The target is a quercetin dioxygenase-like cupin family protein from Novispirillum itersonii.

Target sequence: MAINLISLAHTLPKEWQGHRAGSLEGTALKLFRMEGTALPEECHPDYTEIFIVLEGEMHLVVNGETETLRAGDMRHIPPSTPHSVLAGSRGVLMILDNEPA

Starting minibinder sequence: SRRERAVREFVEWARRVLREFRDGVPHALYNVVRDLLYIVERDGSASDREVQYMLSRIRAIAEVFRGDPEAQELARRYYAQIEEFRRRLRAD

A model of the two together, with the target as the first chain:
């Protein structure tokens, strides 16, 4: 049965609360709704994240450089790379990352 | 040793947090615990700077989610556990 990820994201009760929409061989597909709230900086010690914007736009800071991602854009976040989300990001974000064993 | 016990107890707690992760929790709080656990499992400990960074992340997340009582309770709980871990590492 096909799942529409954008529709699913809009059922989530709160922005920035993750929903594990699926997995593939240890990689989790995590779904988020964005409603303008900034997120503080994170820096992950030894795993990659892949950000995919499915709807709207995301104002991302990576290593201190601001990038705007729009629907259809994909961005790798390498390990040990500081990143944060600026206020005004709105839409639907999917994150792929490794799950702990 | 006292340090080894502190590390072992932190790892046990952190693994329990990750196993019990639920949809709908502020994901950023899960990431703090996951990142610190990774460091501790890799190195057998964590530096004071690394633990302080994790605590600062929890404080920032709690500020962002001030209007969410569930997020506030989780942030307080995770902060307390990690601060106790920090205290035990420094006491040795």
């Amino acid at each position: 049965m096909a799942i529409n990820l954008i529709s699913l994201a809009h059922t989530l009760p709160k922005e920035w609360q993750g929903h594990r929409a699926g997995s593939l061989e240890g990689t989790a597909l995590k779904l988020f709704r964005m409603e303008g709230t900034a997120l503080p900086e994170e820096c992950h010690p030894d795993y990659t994240e892949i950000f995919i914007v499915l709807e709207g736009e995301m104002h991302l800071v990576v290593n201190g450089e601001t990038e705007t991602l729009r629907a259809g854009d994909m961005r790798h976040i390498p390990p040990s790379t500081p990143h944060s989300v600026l206020a005004g990001s709105r839409g639907v974000l999917m994150i792929l990352d490794n799950e702990p064993a | 040793s006292r340090r080894e016990r502190a590390v072992r107890e932190f790892v046990e707690w952190a693994r329990r947090v990750l196993r019990e992760f639920r949809d709908g929790v502020p994901h950023a709080l899960y990431n703090v615990v996951r990142d610190l656990l990774y460091i501790v499992e890799r190195d057998g400990s964590a530096s004071d700077r690394e633990v302080q960074y994790m605590l600062s992340r929890i404080r920032a997340i709690a500020e962002v989610f001030r209007g969410d009582p569930e997020a506030q309770e989780l942030a307080r709980r995770y902060y307390a556990q990690i601060e106790e871990f920090r205290r035990r590492l420094r006491a040795d």

Nothing here rests on measurement; every structure and every effect on binding is predicted.

## Round 1: V25R

After V25R, the binder is predicted to bind about as before. This loop position only grazes target Q17 and G18, whether it holds valine or arginine. The new charge finds no partner, and the starting design remains the current lead.

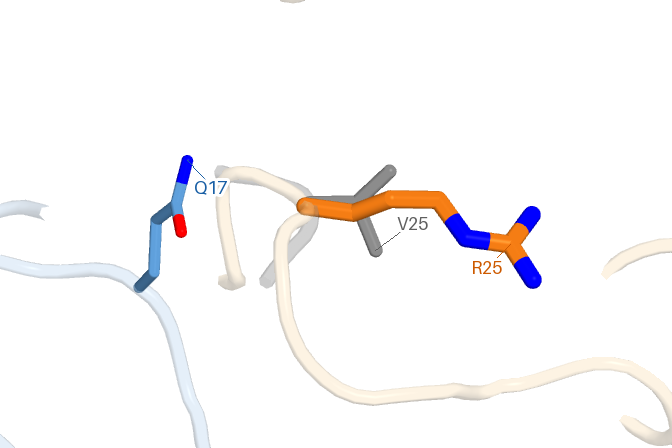
V25R beside target Q17, with the old side chain in gray, the new one in orange and the target in blue. The close-ups each come from a single predicted structure, whose polar contacts are dashed; only those that persist from model to model count as bonds in the text.

## Round 2: H27F

With H27F, predicted binding improves. The histidine, in helix 2, hydrogen-bonds to target K30 and touches target F32. Phenylalanine gives up the bond but lies against both residues and extends to target G18, H19 and R20. Broader packing seems to outweigh the polar contact, plausibly because lysine and arginine offer a ring their hydrocarbon stems. H27F is carried forward.

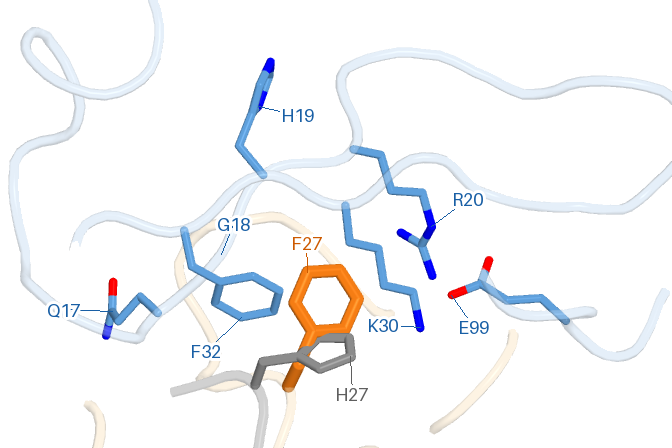
H27F among target G18, H19, R20, K30 and F32.

## Round 3: Y53N

The Y53N variant is expected to bind much like the current lead. The helix 3 tyrosine rests against target C43 and hydrogen-bonds to its backbone, whereas asparagine makes no lasting contact. Those interactions appear dispensable, but with nothing gained, Y53 stays.

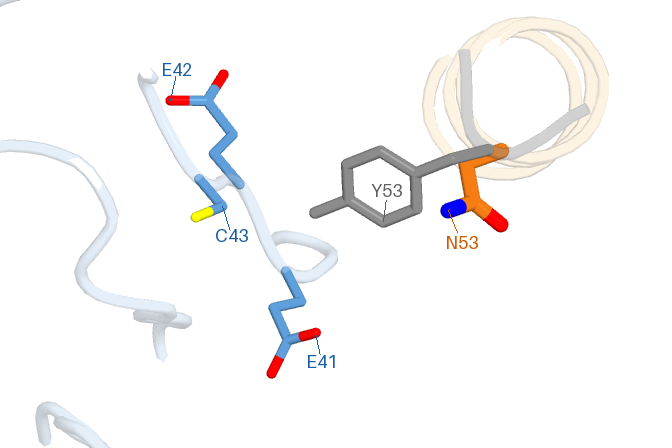
Y53N near target E41, E42 and C43.

## Round 4: F27A

With F27A, computed binding goes down sharply. Alanine still reaches target F32 but loses target G18, H19, R20 and K30, and binder G24 loses its backbone hydrogen bond to target Q17. Trimming a side chain to a methyl group shows what the rest contributes, and this ring looks like an anchor. F27 stays.

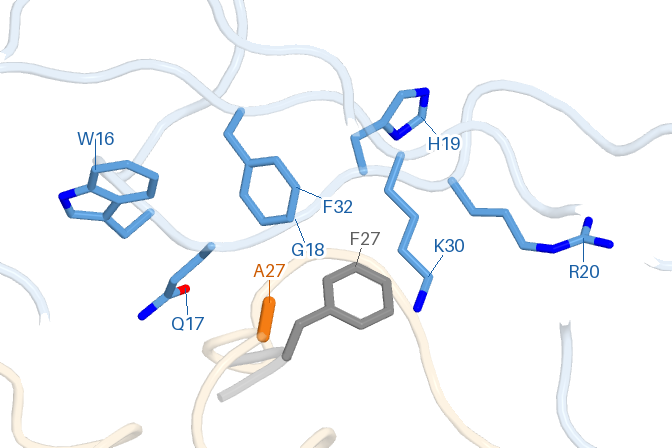
F27A with target G18, H19, R20, K30 and F32.

## Round 5: P26S/R34V/A60V

In the P26S/R34V/A60V variant, the modelled interaction is greatly weakened. Position 26 remains marginal, and position 60 still meets target P40. In helix 2, valine keeps R34's contacts with target Y47 and P100 but cannot form its salt bridge to target D97 or its hydrogen bond to the target N98 backbone. That is the likeliest cost, though the replacements are not separated. None is kept.

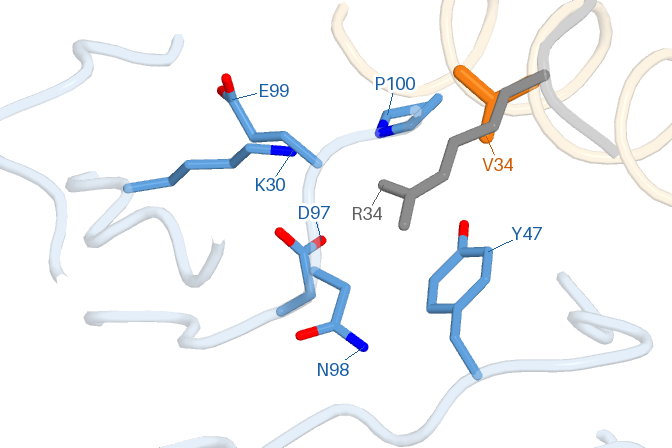
R34V near target Y47, D97, N98 and P100.

## Round 6: F21Y/V64Y/D68H

After F21Y/V64Y/D68H, the binder is predicted to bind far more loosely. Position 21 still touches target R20, while Y64 spreads beyond target P40 to A38 and L39. H68 stays against target K14 without the aspartate's salt bridge. Contacts at binder G24, F27 and I39 disappear, so the bulkier Y64 may shift the fit, but the cause is unresolved. The current lead stands.

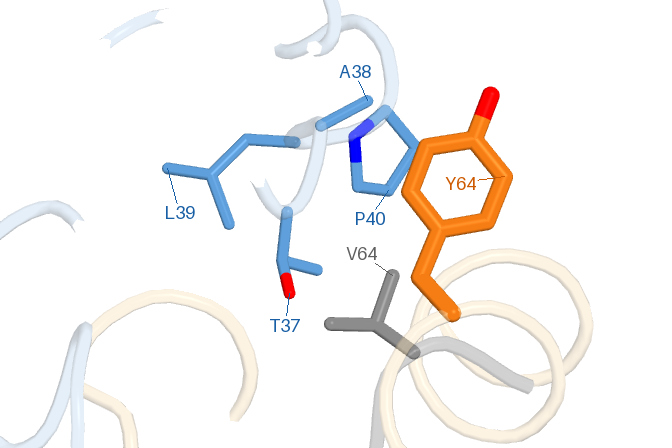
V64Y beside target A38, L39 and P40.

## Round 7: F21E/D35G/R57Q

With F21E/D35G/R57Q, predicted binding suffers badly. E21 lets go of target R20. G35 loses the aspartate's hydrogen bond to target H44 and its close fit against target H44 and P45; glycine can also destabilize a helix. Q57 trades a salt bridge with target E42 for a hydrogen bond to the target E41 backbone. Any of these could matter, and all are discarded.

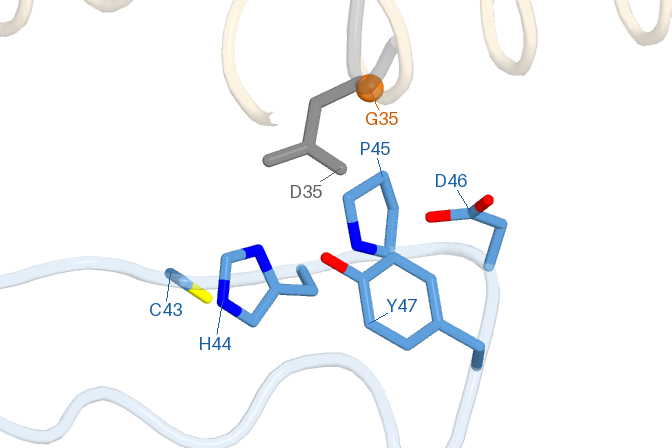
D35G next to target H44, P45 and D46.

## Round 8: F27I/R57Y/D68E

All told, the F27I/R57Y/D68E variant is computed to bind much more weakly and is dropped. I27 gains a backbone hydrogen bond with target W16 but, like alanine, retains only target F32 among the ring's partners. Y57 lies along target P40 to E42 with no salt bridge, while E68 preserves the bridge to target K14. The missing F27 ring is a suspect, as is the missing R57 charge.

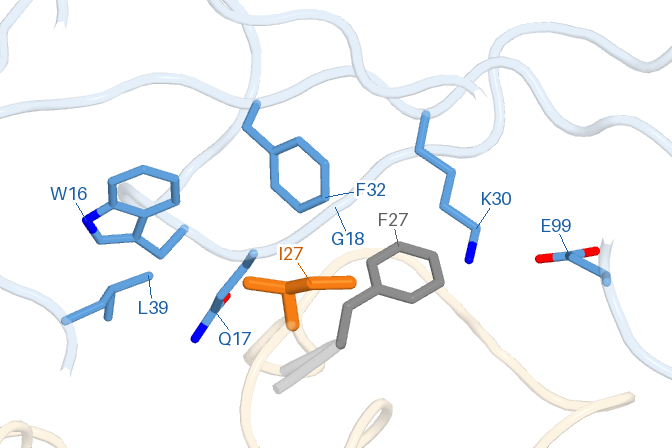
F27I among target W16, G18, K30 and F32.

## Round 9: R57M

With R57M, predicted binding goes down. The helix 3 arginine lies against target E42 and forms a salt bridge with it; methionine merely brushes target E41. Contacts at binder I39 and Y53 also vanish, but they did so harmlessly in round 3. This points to the charge pair as the useful feature, and R57 stays.

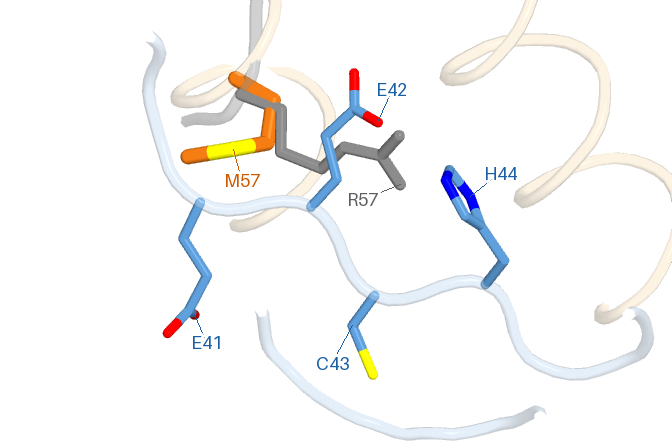
R57M beside target E41 and E42.

## Round 10: A28F

In the A28F variant, the modelled interaction is strengthened. Alanine hardly reaches target E42, whereas phenylalanine extends from helix 2 to target W16, F32 and L39, apparently covering an underused hydrophobic patch. Binder V64 also picks up target W16. The gain comes even though binder R34 loses its salt bridge to target D97. A28F joins H27F in the current lead.

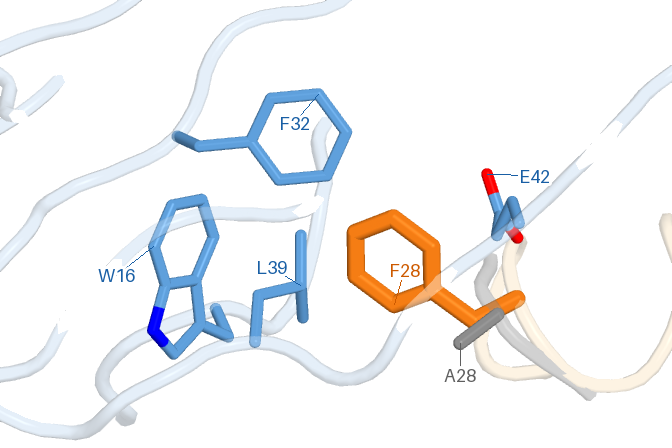
A28F with target W16, F32, L39 and E42.

## Round 11: D23W/D35V/A60P

After D23W/D35V/A60P, the binder is expected to hold far more loosely. W23 makes extensive new contacts with target G18 to R20, K30 and P100, but binder F27 loses target G18 and H19, suggesting competition for one surface. V35 cannot hydrogen-bond to target H44, and P60, though still against target P40, may distort helix 3. The causes are entangled, and the current lead stands.

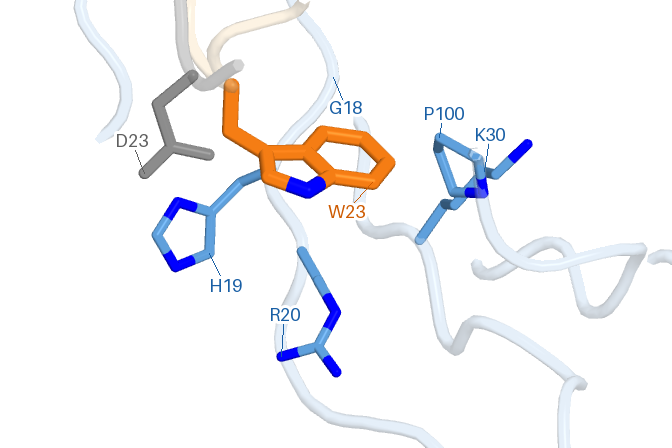
D23W among target G18, H19, R20, K30 and P100.

## Round 12: V25K/P26Y/Y30R

With V25K/P26Y/Y30R, computed binding improves. Where valine has no stable contact, K25 leans on target Q17 and forms a backbone hydrogen bond with target G18. Position 26 stays out of steady contact. Y30 only skims target P100, but R30 forms a salt bridge with target E99, despite the positive target R20 and K30 nearby. Binder F28 also gains target E42 and I95. No single replacement can be credited, and all three are carried forward.

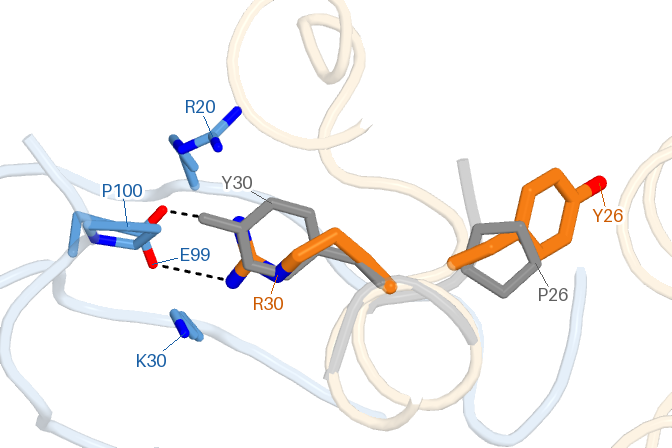
Y30R and P26Y with target R20, K30, E99 and P100.

## Round 13: F21Y/R34H/D35Y

The F21Y/R34H/D35Y variant is predicted to bind much more weakly and is set aside. Position 21 has little contact to lose. H34 keeps target Y47 and hydrogen-bonds to target D46, but loses arginine's hold on target N98 and P100. Y35 touches target C43 and P45 while forfeiting the bond to target H44. The original side chains probably suit this polar stretch better in length and geometry.

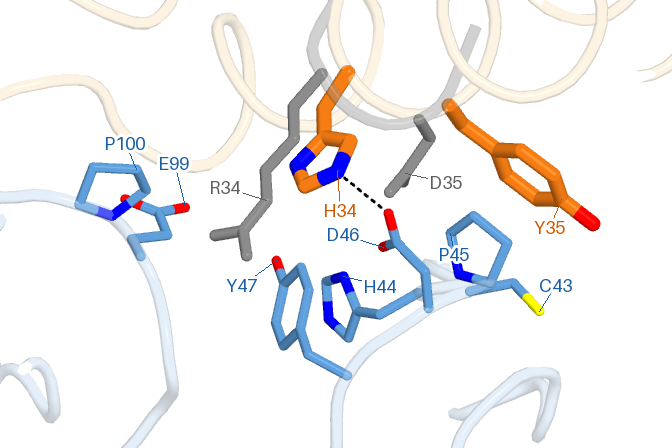
R34H and D35Y near target C43, H44, P45, D46 and Y47.

## Round 14: F65Y

With F65Y, expected binding roughly stays put. Either ring in helix 3 rests against target W16. Tyrosine adds a hydrogen bond to that residue's backbone but no longer touches target Q17. A new hydrogen bond often yields little when it replaces one to water. F65 is retained.

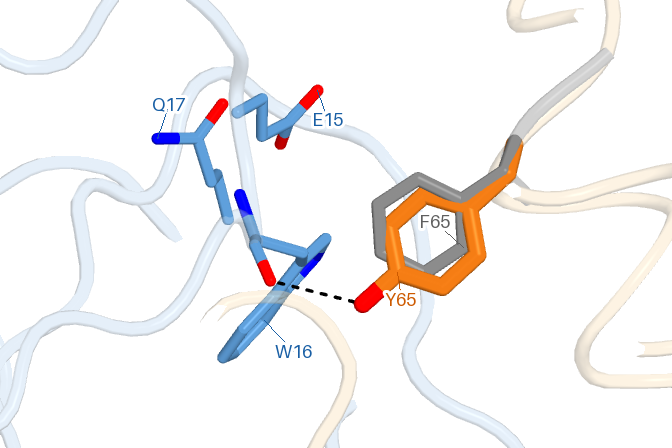
F65Y beside target E15, W16 and Q17.

## Round 15: G24N/F28L/D68S

In the G24N/F28L/D68S variant, the predicted interaction is severely weakened. N24 loses glycine's backbone hydrogen bond with target H19. L28 retains target L39 but gives up target W16, F32, E42 and I95, while S68 still meets target K14. Leucine seems too small for the patch, though the altered loop may share the blame. The current lead is unchanged.

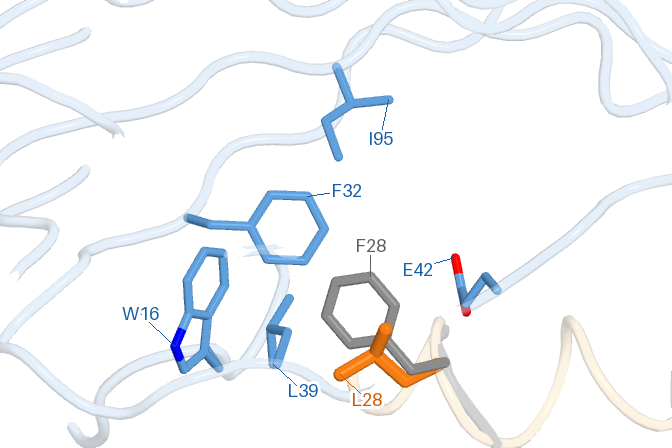
F28L among target W16, F32, L39, E42 and I95.

## Round 16: R30Y/Y53K/D68W

After R30Y/Y53K/D68W, the binder is modelled to bind about as before. Y30 exchanges the salt bridge to target E99 for contact with target P100, also removing a positive charge near target R20 and K30. K53 leaves target E41 and C43, and W68 touches target P13 as well as K14. These positions may be tolerant, or gains may cancel losses. The variant is not adopted.

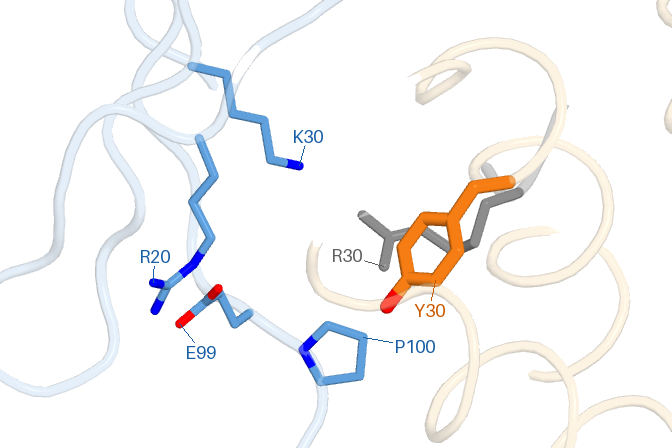
R30Y near target R20, K30, E99 and P100.

## Round 17: R30K/R34D/R57H

With R30K/R34D/R57H, predicted binding suffers greatly. The variant cannot be placed reliably on the target, so its contacts offer no explanation. In the current lead, these arginines engage target E99, N98 and E42, respectively. A short, negative D34 near target D97, together with a mostly neutral H57, could undermine that arrangement. The arginines stay.

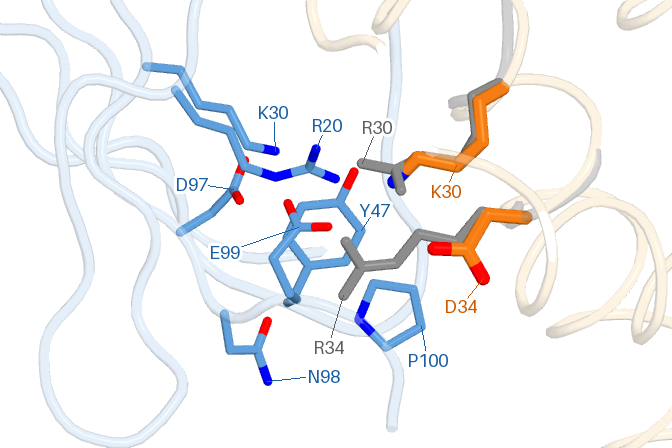
R34D and R30K, laid onto the earlier design's pose, with target Y47, D97, N98 and E99.

## Round 18: F28W

All told, the F28W variant is expected to bind little differently. Tryptophan covers target W16, F32, L39, E42 and I95 just as phenylalanine does, and adds a hydrogen bond to the target W16 backbone. Aromatic coverage appears to be what counts here, and F28 remains.

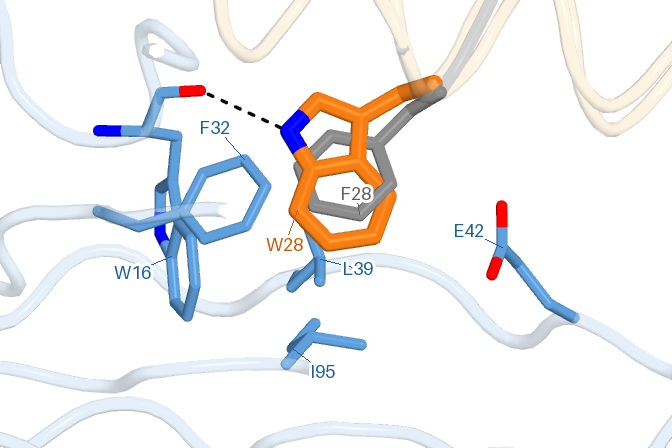
F28W with target W16, F32, L39, E42 and I95.

## Round 19: L18V/Y38V/A60M

With L18V/Y38V/A60M, computed binding goes down. V18 still meets target P100, M60 still meets target P40, and V38 keeps target P45 and D46 while adding target Y47. The contacts do not explain the decline, although valine's poor fit to helices might contribute. These replacements are dropped.

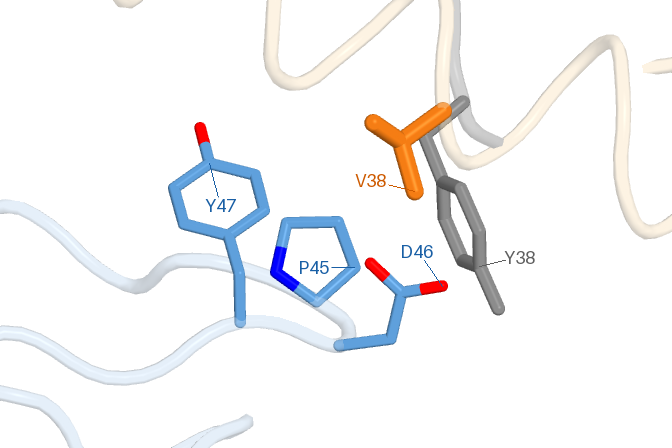
Y38V beside target P45, D46 and Y47.

## The final design

The best design comes from round 12 and carries V25K/P26Y/H27F/A28F/Y30R. Its predicted binding is far better than that of the starting design, and its interface is modelled with confidence.

Final sequence: SRRERAVREFVEWARRVLREFRDGKYFFLRNVVRDLLYIVERDGSASDREVQYMLSRIRAIAEVFRGDPEAQELARRYYAQIEEFRRRLRAD

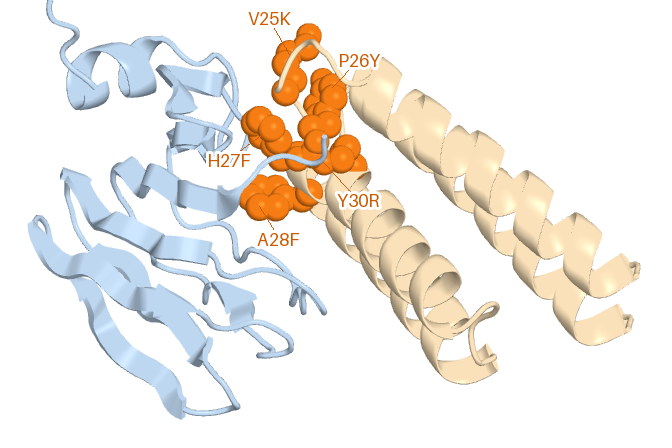
The whole final complex, with the target in pale blue, the binder in pale orange and the side chains that differ from the start as orange spheres.

## What this target wants from a binder

The predictions favor neighboring aromatic anchors in helix 2. Position 27 does best with phenylalanine, lying across target G18, R20, K30 and F32. Position 28 takes phenylalanine or tryptophan over the hydrophobic patch of target W16, F32, L39 and I95.

Around these anchors, they favor specific polar partners. The clearest is binder R57 with target E42. Evidence from combined replacements also supports keeping R34 for its reach to target N98, D35 for its hydrogen bond to target H44, and a G24–K25 loop whose backbone pairs with target H19 and G18. Binder position 53 is permissive, position 65 accepts phenylalanine or tyrosine, and the R30 salt bridge appears replaceable.

The predictions argue against shrinking either anchor or removing the charge at position 57. Less directly, they also discourage replacing R34 or D35 and putting glycine or proline into the interface helices. Extra contacts alone do not ensure better predicted binding, especially when they come at the expense of those the anchors already make.